# Designing a minibinder for a Roseburia DUF4358 protein

The target is a DUF4358 domain-containing protein from Roseburia.

Target sequence: MKKQKTGWKLLLMLTMLVMCVGCGAKKNTSGSVSMYDLRTAMEAADPDLPEMLNASSAEKDAEDKFSNISDMDYKKVDSYFVSYSSDGHKADEIVVIAVKDKADVDEAKESLTKHQQDRYNLLQSYEPKQVSRIQDGLVFTKGQYAVLIITSHNDDVRKAFEDTIKSK

Starting binder: DEEDEEELEELREEHREDMDTPERQFALIGFYRQVKKAYRDRGGSRAARRERVRELKRRYREFLERQ

Folding the sequences together gives this model.
């Protein structure tokens, strides 16, 4: 039973592959994944996403635009993007911040939680139908990334983020 | 203080009609957050806090004029 019962050989190969993959990919701690790739993958994961605009760390005015979403010292930021609805009546937004030092990632996450609250407070009396989408939004960390997701398909968008950073 | 709070309230009222523009929404969120942070900053003098808030108001109005 060489194909079905080479379990010791397959187990050794799987163990070796897991250890090799773990060693080769154990610390994807820098933002080696481009923000363009992340934004593209995450936006594609929501089939109902409205037309989105974006800003990112690749732009000349990146620091000024970052200050609209986070109080974090921009010197601690390796890279970021914000994707947001071109329709001001829709709350849809995706933010990813990669910090230079993992020790700062919880600060980045806290700044996104504050931004989520500010979006809620602003839109609560202006667009009350959108507030549940903001409240149901996801804010989390993974490695050196802090992420905010406000869409109609939050779990799919999160999976796209996680799959994309795993490819490194 | 009371003058700064009154002017901030006037700015809020002035900008309710601008909420259709997402860039203005994000800029307004950033502006109010920075003003609130300036009020909490006890490390500087009262005069320094007022000057910081005046500069924030000026930058925000300049942003609105460019949009």
């Amino acid at each position: 039973m060489k194909k079905q019962k080479t379990g010791w050989k397959l187990l050794l190969m799987l163990t070796m592959l897991v250890m090799c993959v773990g060693c080769g990919a154990k610390k994807n701690t820098s933002g080696s994944v481009s923000m363009y790739d992340l934004r593209t993958a995450m936006e594609a994961a929501d089939p109902d996403l409205p037309e989105m605009l974006n800003a990112s760390s690749a732009e000349k005015d990146a620091e000024d635009k970052f200050s609209n979403i986070s109080d974090m010292d921009y010197k601690k930021v390796d890279s970021y993007f914000v994707s947001y609805s071109s329709d001001g009546h829709k709350a849809d937004e995706i933010v990813v911040i990669a910090v230079k030092d993992k020790a700062d990632v919880d600060e980045a996450k806290e700044s996104l939680t504050k931004h989520q609250q500010d979006r809620y407070n602003l839109l609560q009396s202006y667009e009350p139908k959108q507030v549940s989408r903001i409240q149901d939004g996801l804010v989390f960390t993974k490695g050196q990334y802090a992420v905010l997701i406000i869409t109609s398909h939050n779990d799919d968008v999160r999976k796209a983020f996680e799959d994309t950073i795993k490819s490194k | 203080d009371e003058e700064d709070e009154e002017e901030l309230e006037e700015l809020r009222e002035e900008h309710r009609e601008d909420m259709d523009t997402p860039e203005r929404q994000f800029a307004l969120i950033g502006f109010y957050r920075q003003v609130k942070k300036a009020y909490r900053d006890r490390g500087g003098s009262r005069a320094a806090r007022r000057e910081r808030v005046r500069e924030l108001k000026r930058r925000y109005r300049e942003f609105l004029e460019r949009q």

All structures and outcomes here are computed predictions, with none measured in the laboratory.

## The first helix and the target's Tyr126

Binder Met19 rests against the target's Leu122 and Tyr126. What does M19A do?

Predicted binding is essentially unchanged, so the starting sequence remains the working design. Alanine keeps the contact with target Leu122 but loses Tyr126, while binder Arg16 gains a hydrogen bond to target Ser125, which may compensate.

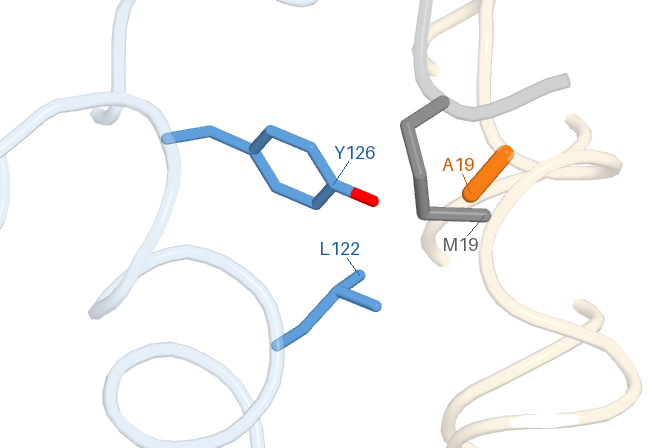
M19A beside target Leu122 and Tyr126, with the old side chain gray, the new one orange and target residues blue, as in all close-ups. Each close-up shows one of several predicted models, with close polar atoms joined by dashes; only those that persist from model to model count as bonds in the text.

Binder Arg16 only grazes target Tyr126. How does R16L compare?

The swap is computed to be neutral and is not kept. Leucine does settle against the tyrosine, but binder Phe26 loses touch with target Ile69, so gains and losses may cancel.

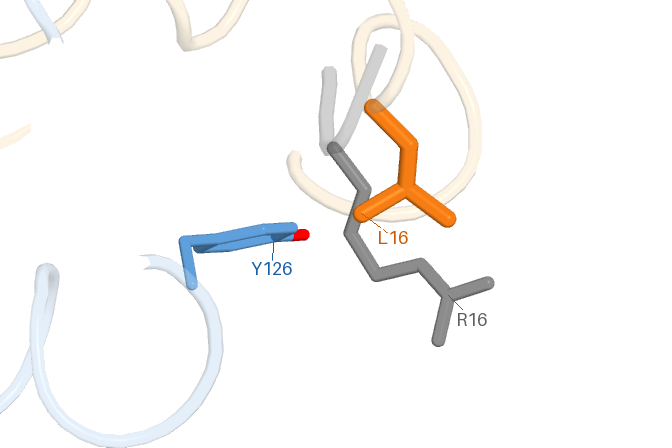
R16L beside target Tyr126.

## The second helix and its neighbors

Binder Ile29 lies against target His115, Asp118, Arg119 and Leu122, while binder Gly30 skims target Ser67 and Asn68. What follows from I29K/G30Y?

This candidate is expected to be a far weaker binder and is dropped. It cannot be placed reliably on the target, so its contacts are unknown. Lysine might be repelled by target Arg119, or tyrosine might not fit where glycine sits.

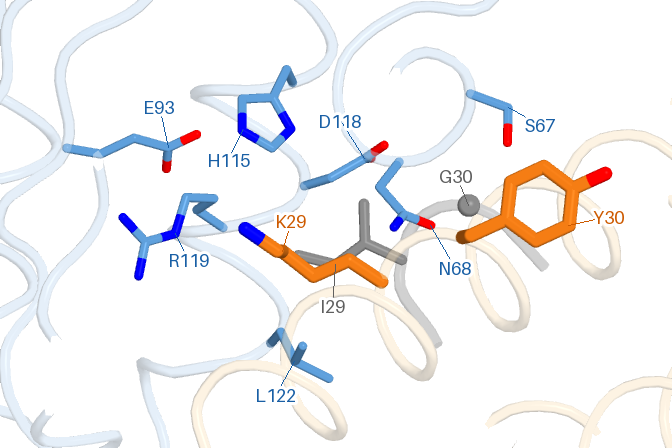
I29K/G30Y with target Ser67, Asn68, His115, Asp118, Arg119 and Leu122.

Binder Phe26 contacts target Ile69, Tyr84, Glu93, His115 and Arg119, and binder Gln34 just reaches target Ser67 and Asp71. How does F26M/Q34R fare?

The pair is predicted to strengthen binding and becomes the working design. Arg34 hydrogen-bonds to the target's Ser67 backbone and forms a salt bridge with its Asp71. Met26 retains only target Tyr84, while binder Pro22 and Glu23 reach target Leu53 and binder Phe63 meets target Asp64. Charge pairing and a flexible methionine that lets the helix resettle are both plausible causes, and neither swap is tested alone.

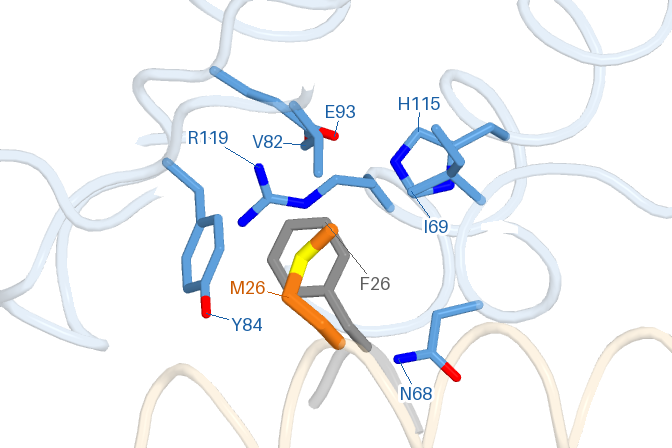
F26M with target Ile69, Tyr84, Glu93, His115 and Arg119.

Binder Arg12 lies at the fringe of target Asn121, Leu122 and Ser125, and binder Leu28 leans on that same Leu122. What is the effect of R12K/L28F?

It is computed to be unfavorable, and the working design stands. Phe28 still meets target Leu122, and Lys12 makes only glancing contact. Farther away, binder Phe63 and Arg66 both lose target Asp64. The larger ring may tilt the binder, though the lysine could also contribute.

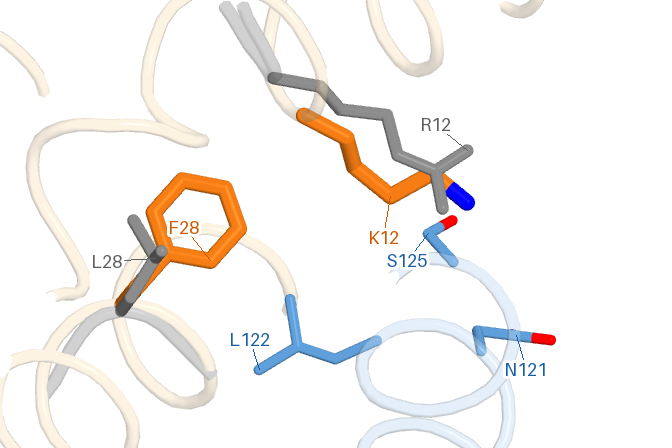
R12K/L28F near target Asn121, Leu122 and Ser125.

Binder Ile29 now touches target His115, Arg119 and Leu122. What happens with I29T?

This candidate is expected to be a stronger binder, and Thr29 is carried forward. It trades target Leu122 for Asp118 while keeping His115 and Arg119. Binder Met26 now reaches target Glu93 and Arg119, and the binder's Met19 backbone hydrogen-bonds to target Tyr126. A smaller, polar side chain probably suits this largely polar patch and lets its neighbors sit closer.

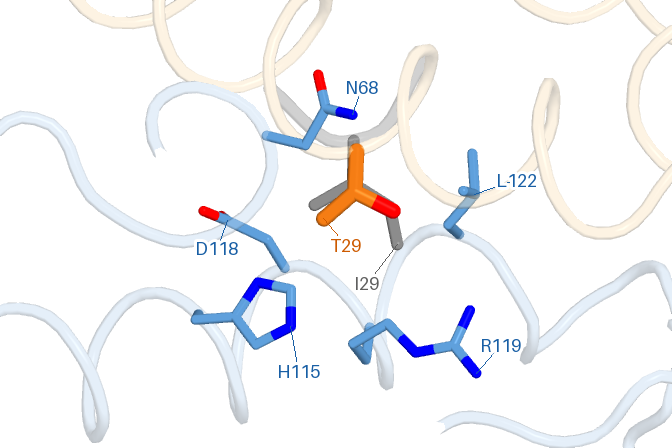
I29T among target His115, Asp118, Arg119 and Leu122.

Binder Ala27 brushes target Asn68, and binder Leu28 sits on target Leu122. How does A27E/L28I change things?

The pair is predicted to weaken binding greatly and is discarded. No dependable bound arrangement emerges. Glutamate may bring too much bulk and charge into a tight space, or isoleucine, which branches nearer the backbone, may fit less well than leucine.

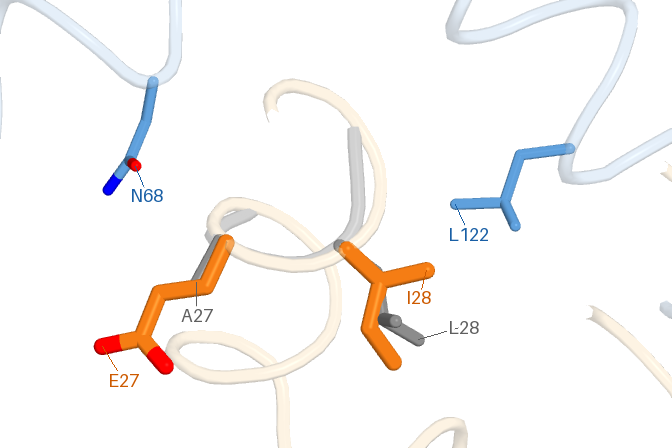
A27E/L28I near target Asn68 and Leu122.

Binder Arg34 bonds to the target's Ser67 backbone and pairs with its Asp71, while binder Ala27 lies at the edge of target Asn68. What about A27D/R34M?

This is computed to be highly unfavorable and is rejected, with the binding mode left uncertain. Methionine cannot reproduce arginine's polar bonds. Both candidates with an acid at binder position 27 also fare badly, which casts suspicion on that charge, although each carries another swap.

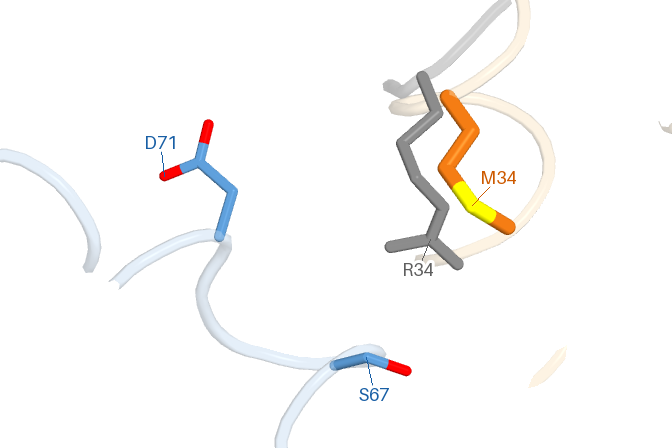
R34M beside target Ser67 and Asp71.

## The rim of the interface

Binder Asp20 hydrogen-bonds to target Tyr126. What comes of D20A?

Binding is predicted to stay about level, and Asp20 remains for now. Alanine makes no lasting target contact, and the binder's Met19 backbone also loses its bond to the tyrosine, while binder Arg16 moves against the ring. These edge hydrogen bonds may be worth little because water can replace them.

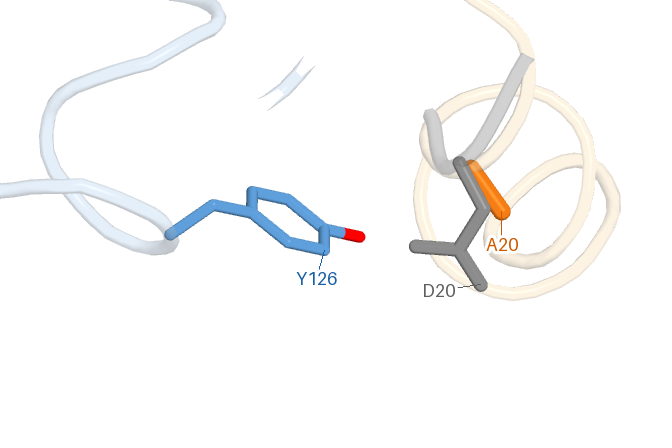
D20A beside target Tyr126.

Binder Met19 touches target Leu122 and Tyr126, and its backbone bonds to the latter. How does M19F perform?

A weaker binder is expected, so methionine stays. Phe19 contacts target Leu123, Tyr126 and Glu127, leaving Leu122. The hydrogen bonds from binder positions 19 and 20 to Tyr126 disappear, and binder Pro22 loses target Leu53 and Tyr84. The rigid ring seems to find its own contacts by displacing its neighbors.

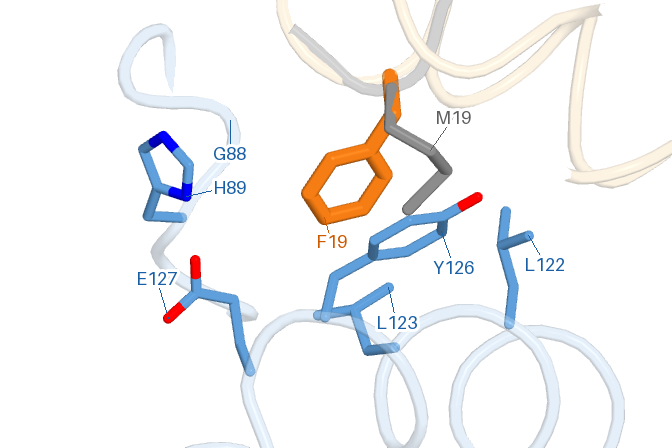
M19F with target Leu122, Leu123, Tyr126 and Glu127.

Binder Arg40 sits near target Lys114, another positive charge. What does reversing its charge with R40E do?

The computed effect is negligible, and the swap is left out. Glutamate forms no stable contact with the target. Water probably screens these charges, leaving little repulsion to relieve.

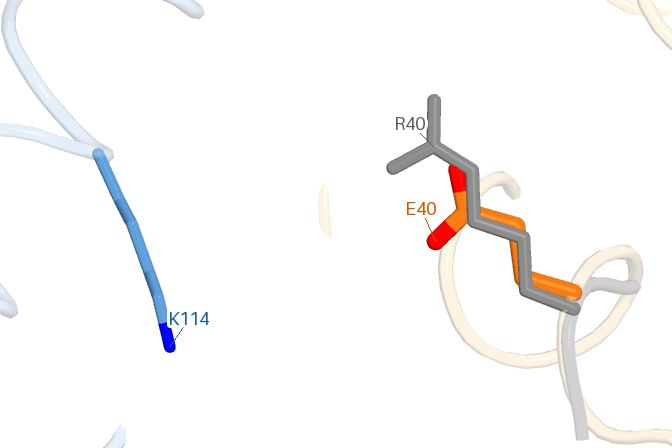
R40E near target Lys114.

Binder Asp20 has its hydrogen bond to target Tyr126, while Lys57, in the binder's third helix, has no persistent target contact. Where does D20P/K57R lead?

It is predicted to weaken binding sharply and is set aside. Pro20 lies against target Tyr126, and Arg57 stays clear of the target. Binder Met19 loses target Leu122 and its backbone bond to Tyr126. Since alanine is tolerated at position 20, proline's backbone constraint is a likelier cause than the missing aspartate, though K57R is not ruled out.

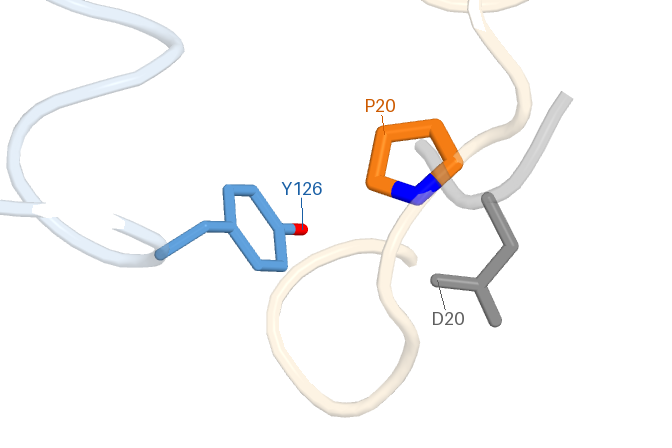
D20P beside target Tyr126.

Binder Arg12 now has no regular target contact, and binder Met19 spans target Leu122 and Tyr126. What is the result of R12I/M19L?

The combination is computed to be favorable and becomes the working design. Ile12 reaches target Leu122, while Leu19 rests on Tyr126 and preserves the backbone bond to it. Binder Tyr32 also comes against target Asp118 and Asn121. Compact hydrophobic side chains may cover this nonpolar patch better, but the gain belongs to the pair.

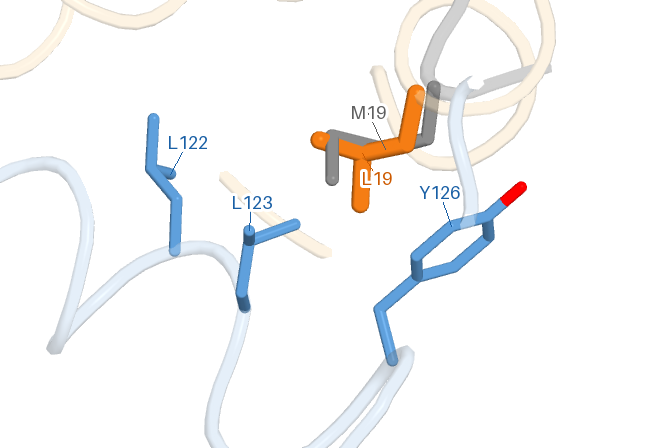
M19L with target Leu122, Leu123 and Tyr126.

## Across the helical bundle

Binder Phe63, in the third helix, lies against target Asp64, and binder Asp20 still bonds to target Tyr126. How does D20A/F63Y compare?

It is predicted to strengthen binding, and both swaps are kept. Tyr63 maintains the contact with target Asp64 and adds a hydrogen bond to target Asn68. Ala20 hardly meets the target, and the binder's Leu19 backbone bond is lost. Because D20A alone is neutral in an earlier design, the tyrosine's hydroxyl is the likelier source of the gain.

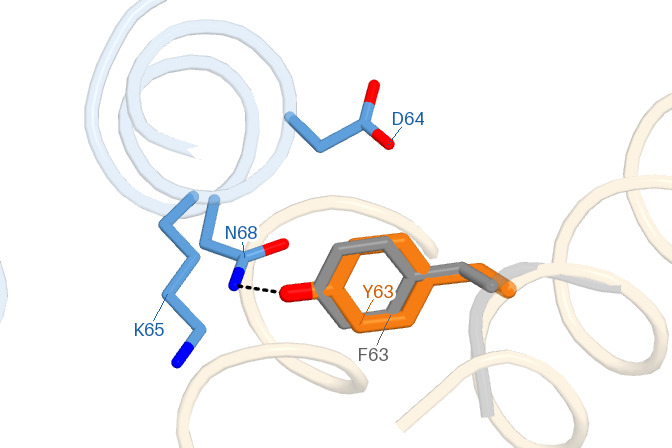
F63Y with target Asp64, Lys65 and Asn68.

Binder Leu19 touches target Leu122 and Tyr126, and binder Arg34 holds target Ser67 and Asp71. What happens under L19W/R34W?

The candidate is expected to be a much weaker binder and is not adopted. The prediction yields no trustworthy placement. Either swap could be responsible: tryptophan at 19 is bulkier than the already unfavorable phenylalanine, and at 34 it cannot form a salt bridge.

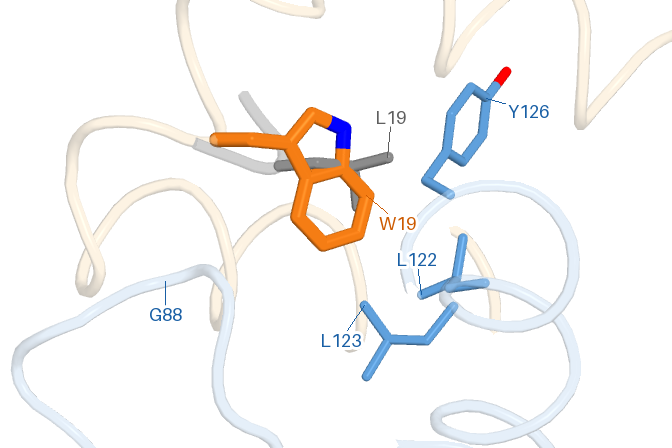
L19W with target Gly88, Leu122, Leu123 and Tyr126.

Binder Pro22 nestles against target Leu53, Tyr84 and Ser86. Binder Tyr32 contacts target Asp118, Asn121 and Leu122, hydrogen-bonding to Asn121. How does P22D/Y32F fare?

The pair is computed to be strongly unfavorable, so the working design is unchanged. Asp22 loses target Tyr84, and Phe32 keeps only target Leu122. Binder Arg34 also loses its salt bridge to target Asp71. Placing a charge on a nonpolar patch and removing a bonding hydroxyl could each be costly, and their shares cannot be separated.

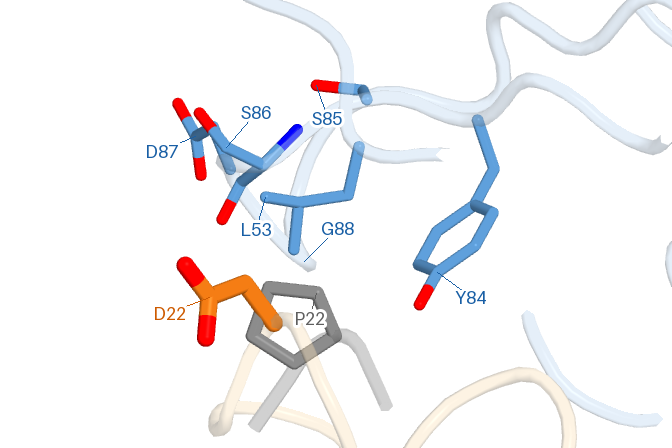
P22D with target Leu53, Tyr84 and Ser86.

Binder Glu23 leans on target Leu53. What does E23N do?

It is predicted to weaken binding, so glutamate stays. Asn23 only skims target Leu53 and Tyr84, binder Pro22 loses both, and binder Gln25 shifts its hydrogen bond from the target's Gly88 backbone to that of Ser85. Asparagine is shorter and less suited to a helix, which may unsettle the start of the second helix.

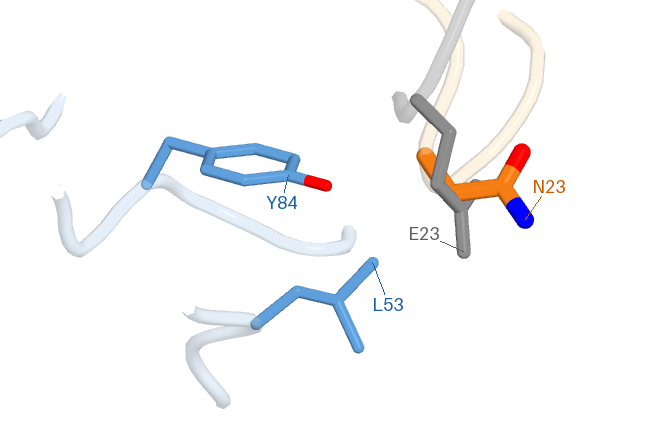
E23N near target Leu53 and Tyr84.

Binder Arg59, in the third helix, makes no sustained contact with the target. What is the effect of R59E?

Predicted binding barely moves, and the swap is not kept. Glutamate does not engage the target either, so charge here probably matters little to the interface.

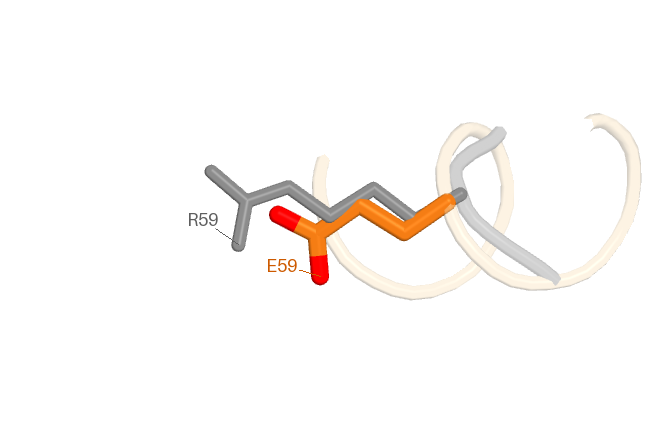
R59E, with no target residue close enough to be drawn.

## What the target wants from a binder

The best design combines F26M/Q34R, I29T, R12I/M19L and D20A/F63Y. It is expected to be a far stronger binder than the starting sequence, and its interface is predicted with confidence.

Final binder: DEEDEEELEELIEEHREDLATPERQMALTGFYRRVKKAYRDRGGSRAARRERVRELKRRYREYLERQ

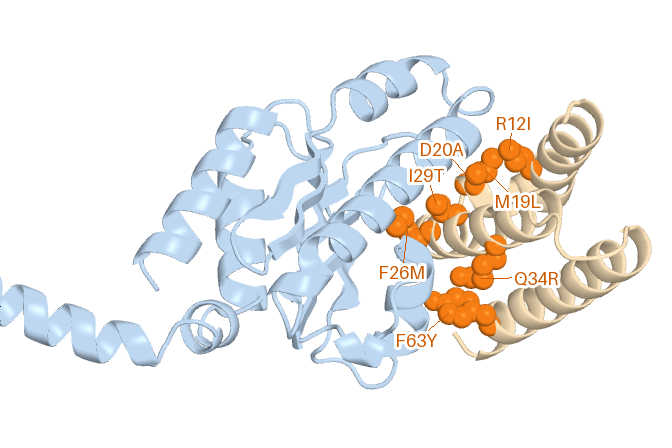
The final complex, with the target pale blue, the binder pale orange and side chains that differ from the start shown as orange spheres.

The predictions favor medium-sized hydrophobic side chains around target Leu122 and Tyr126, supplied by binder Ile12, Leu19 and Leu28. Against target Leu53 and Tyr84, they favor the set of binder Pro22, Glu23 and Met26, with binder Gln25 bonding to the target's Gly88 backbone. Beside target His115, Asp118 and Arg119, a small polar threonine at binder position 29 is preferred to isoleucine.

Polar partners complete the modelled interface. Binder Arg33 and Arg34 pair with target Asp71 and bond to the backbone around Ser67, while binder Lys36 pairs with target Asp118 and binder Arg66 with target Asp64. Binder Tyr32 and Tyr63 offer hydroxyls to target Asn121 and Asn68, respectively. Several of these residues are never varied alone, so their individual importance is inferred.

The predictions disfavor an aromatic ring at binder position 19 and asparagine at 23. On the less certain evidence of paired swaps, they also argue against proline at 20, acids at 22 or 27, replacing Leu28, lysine at 29 with tyrosine at 30, and losing Arg34 or the Tyr32 hydroxyl. The swaps R16L, R40E and R59E make little predicted difference.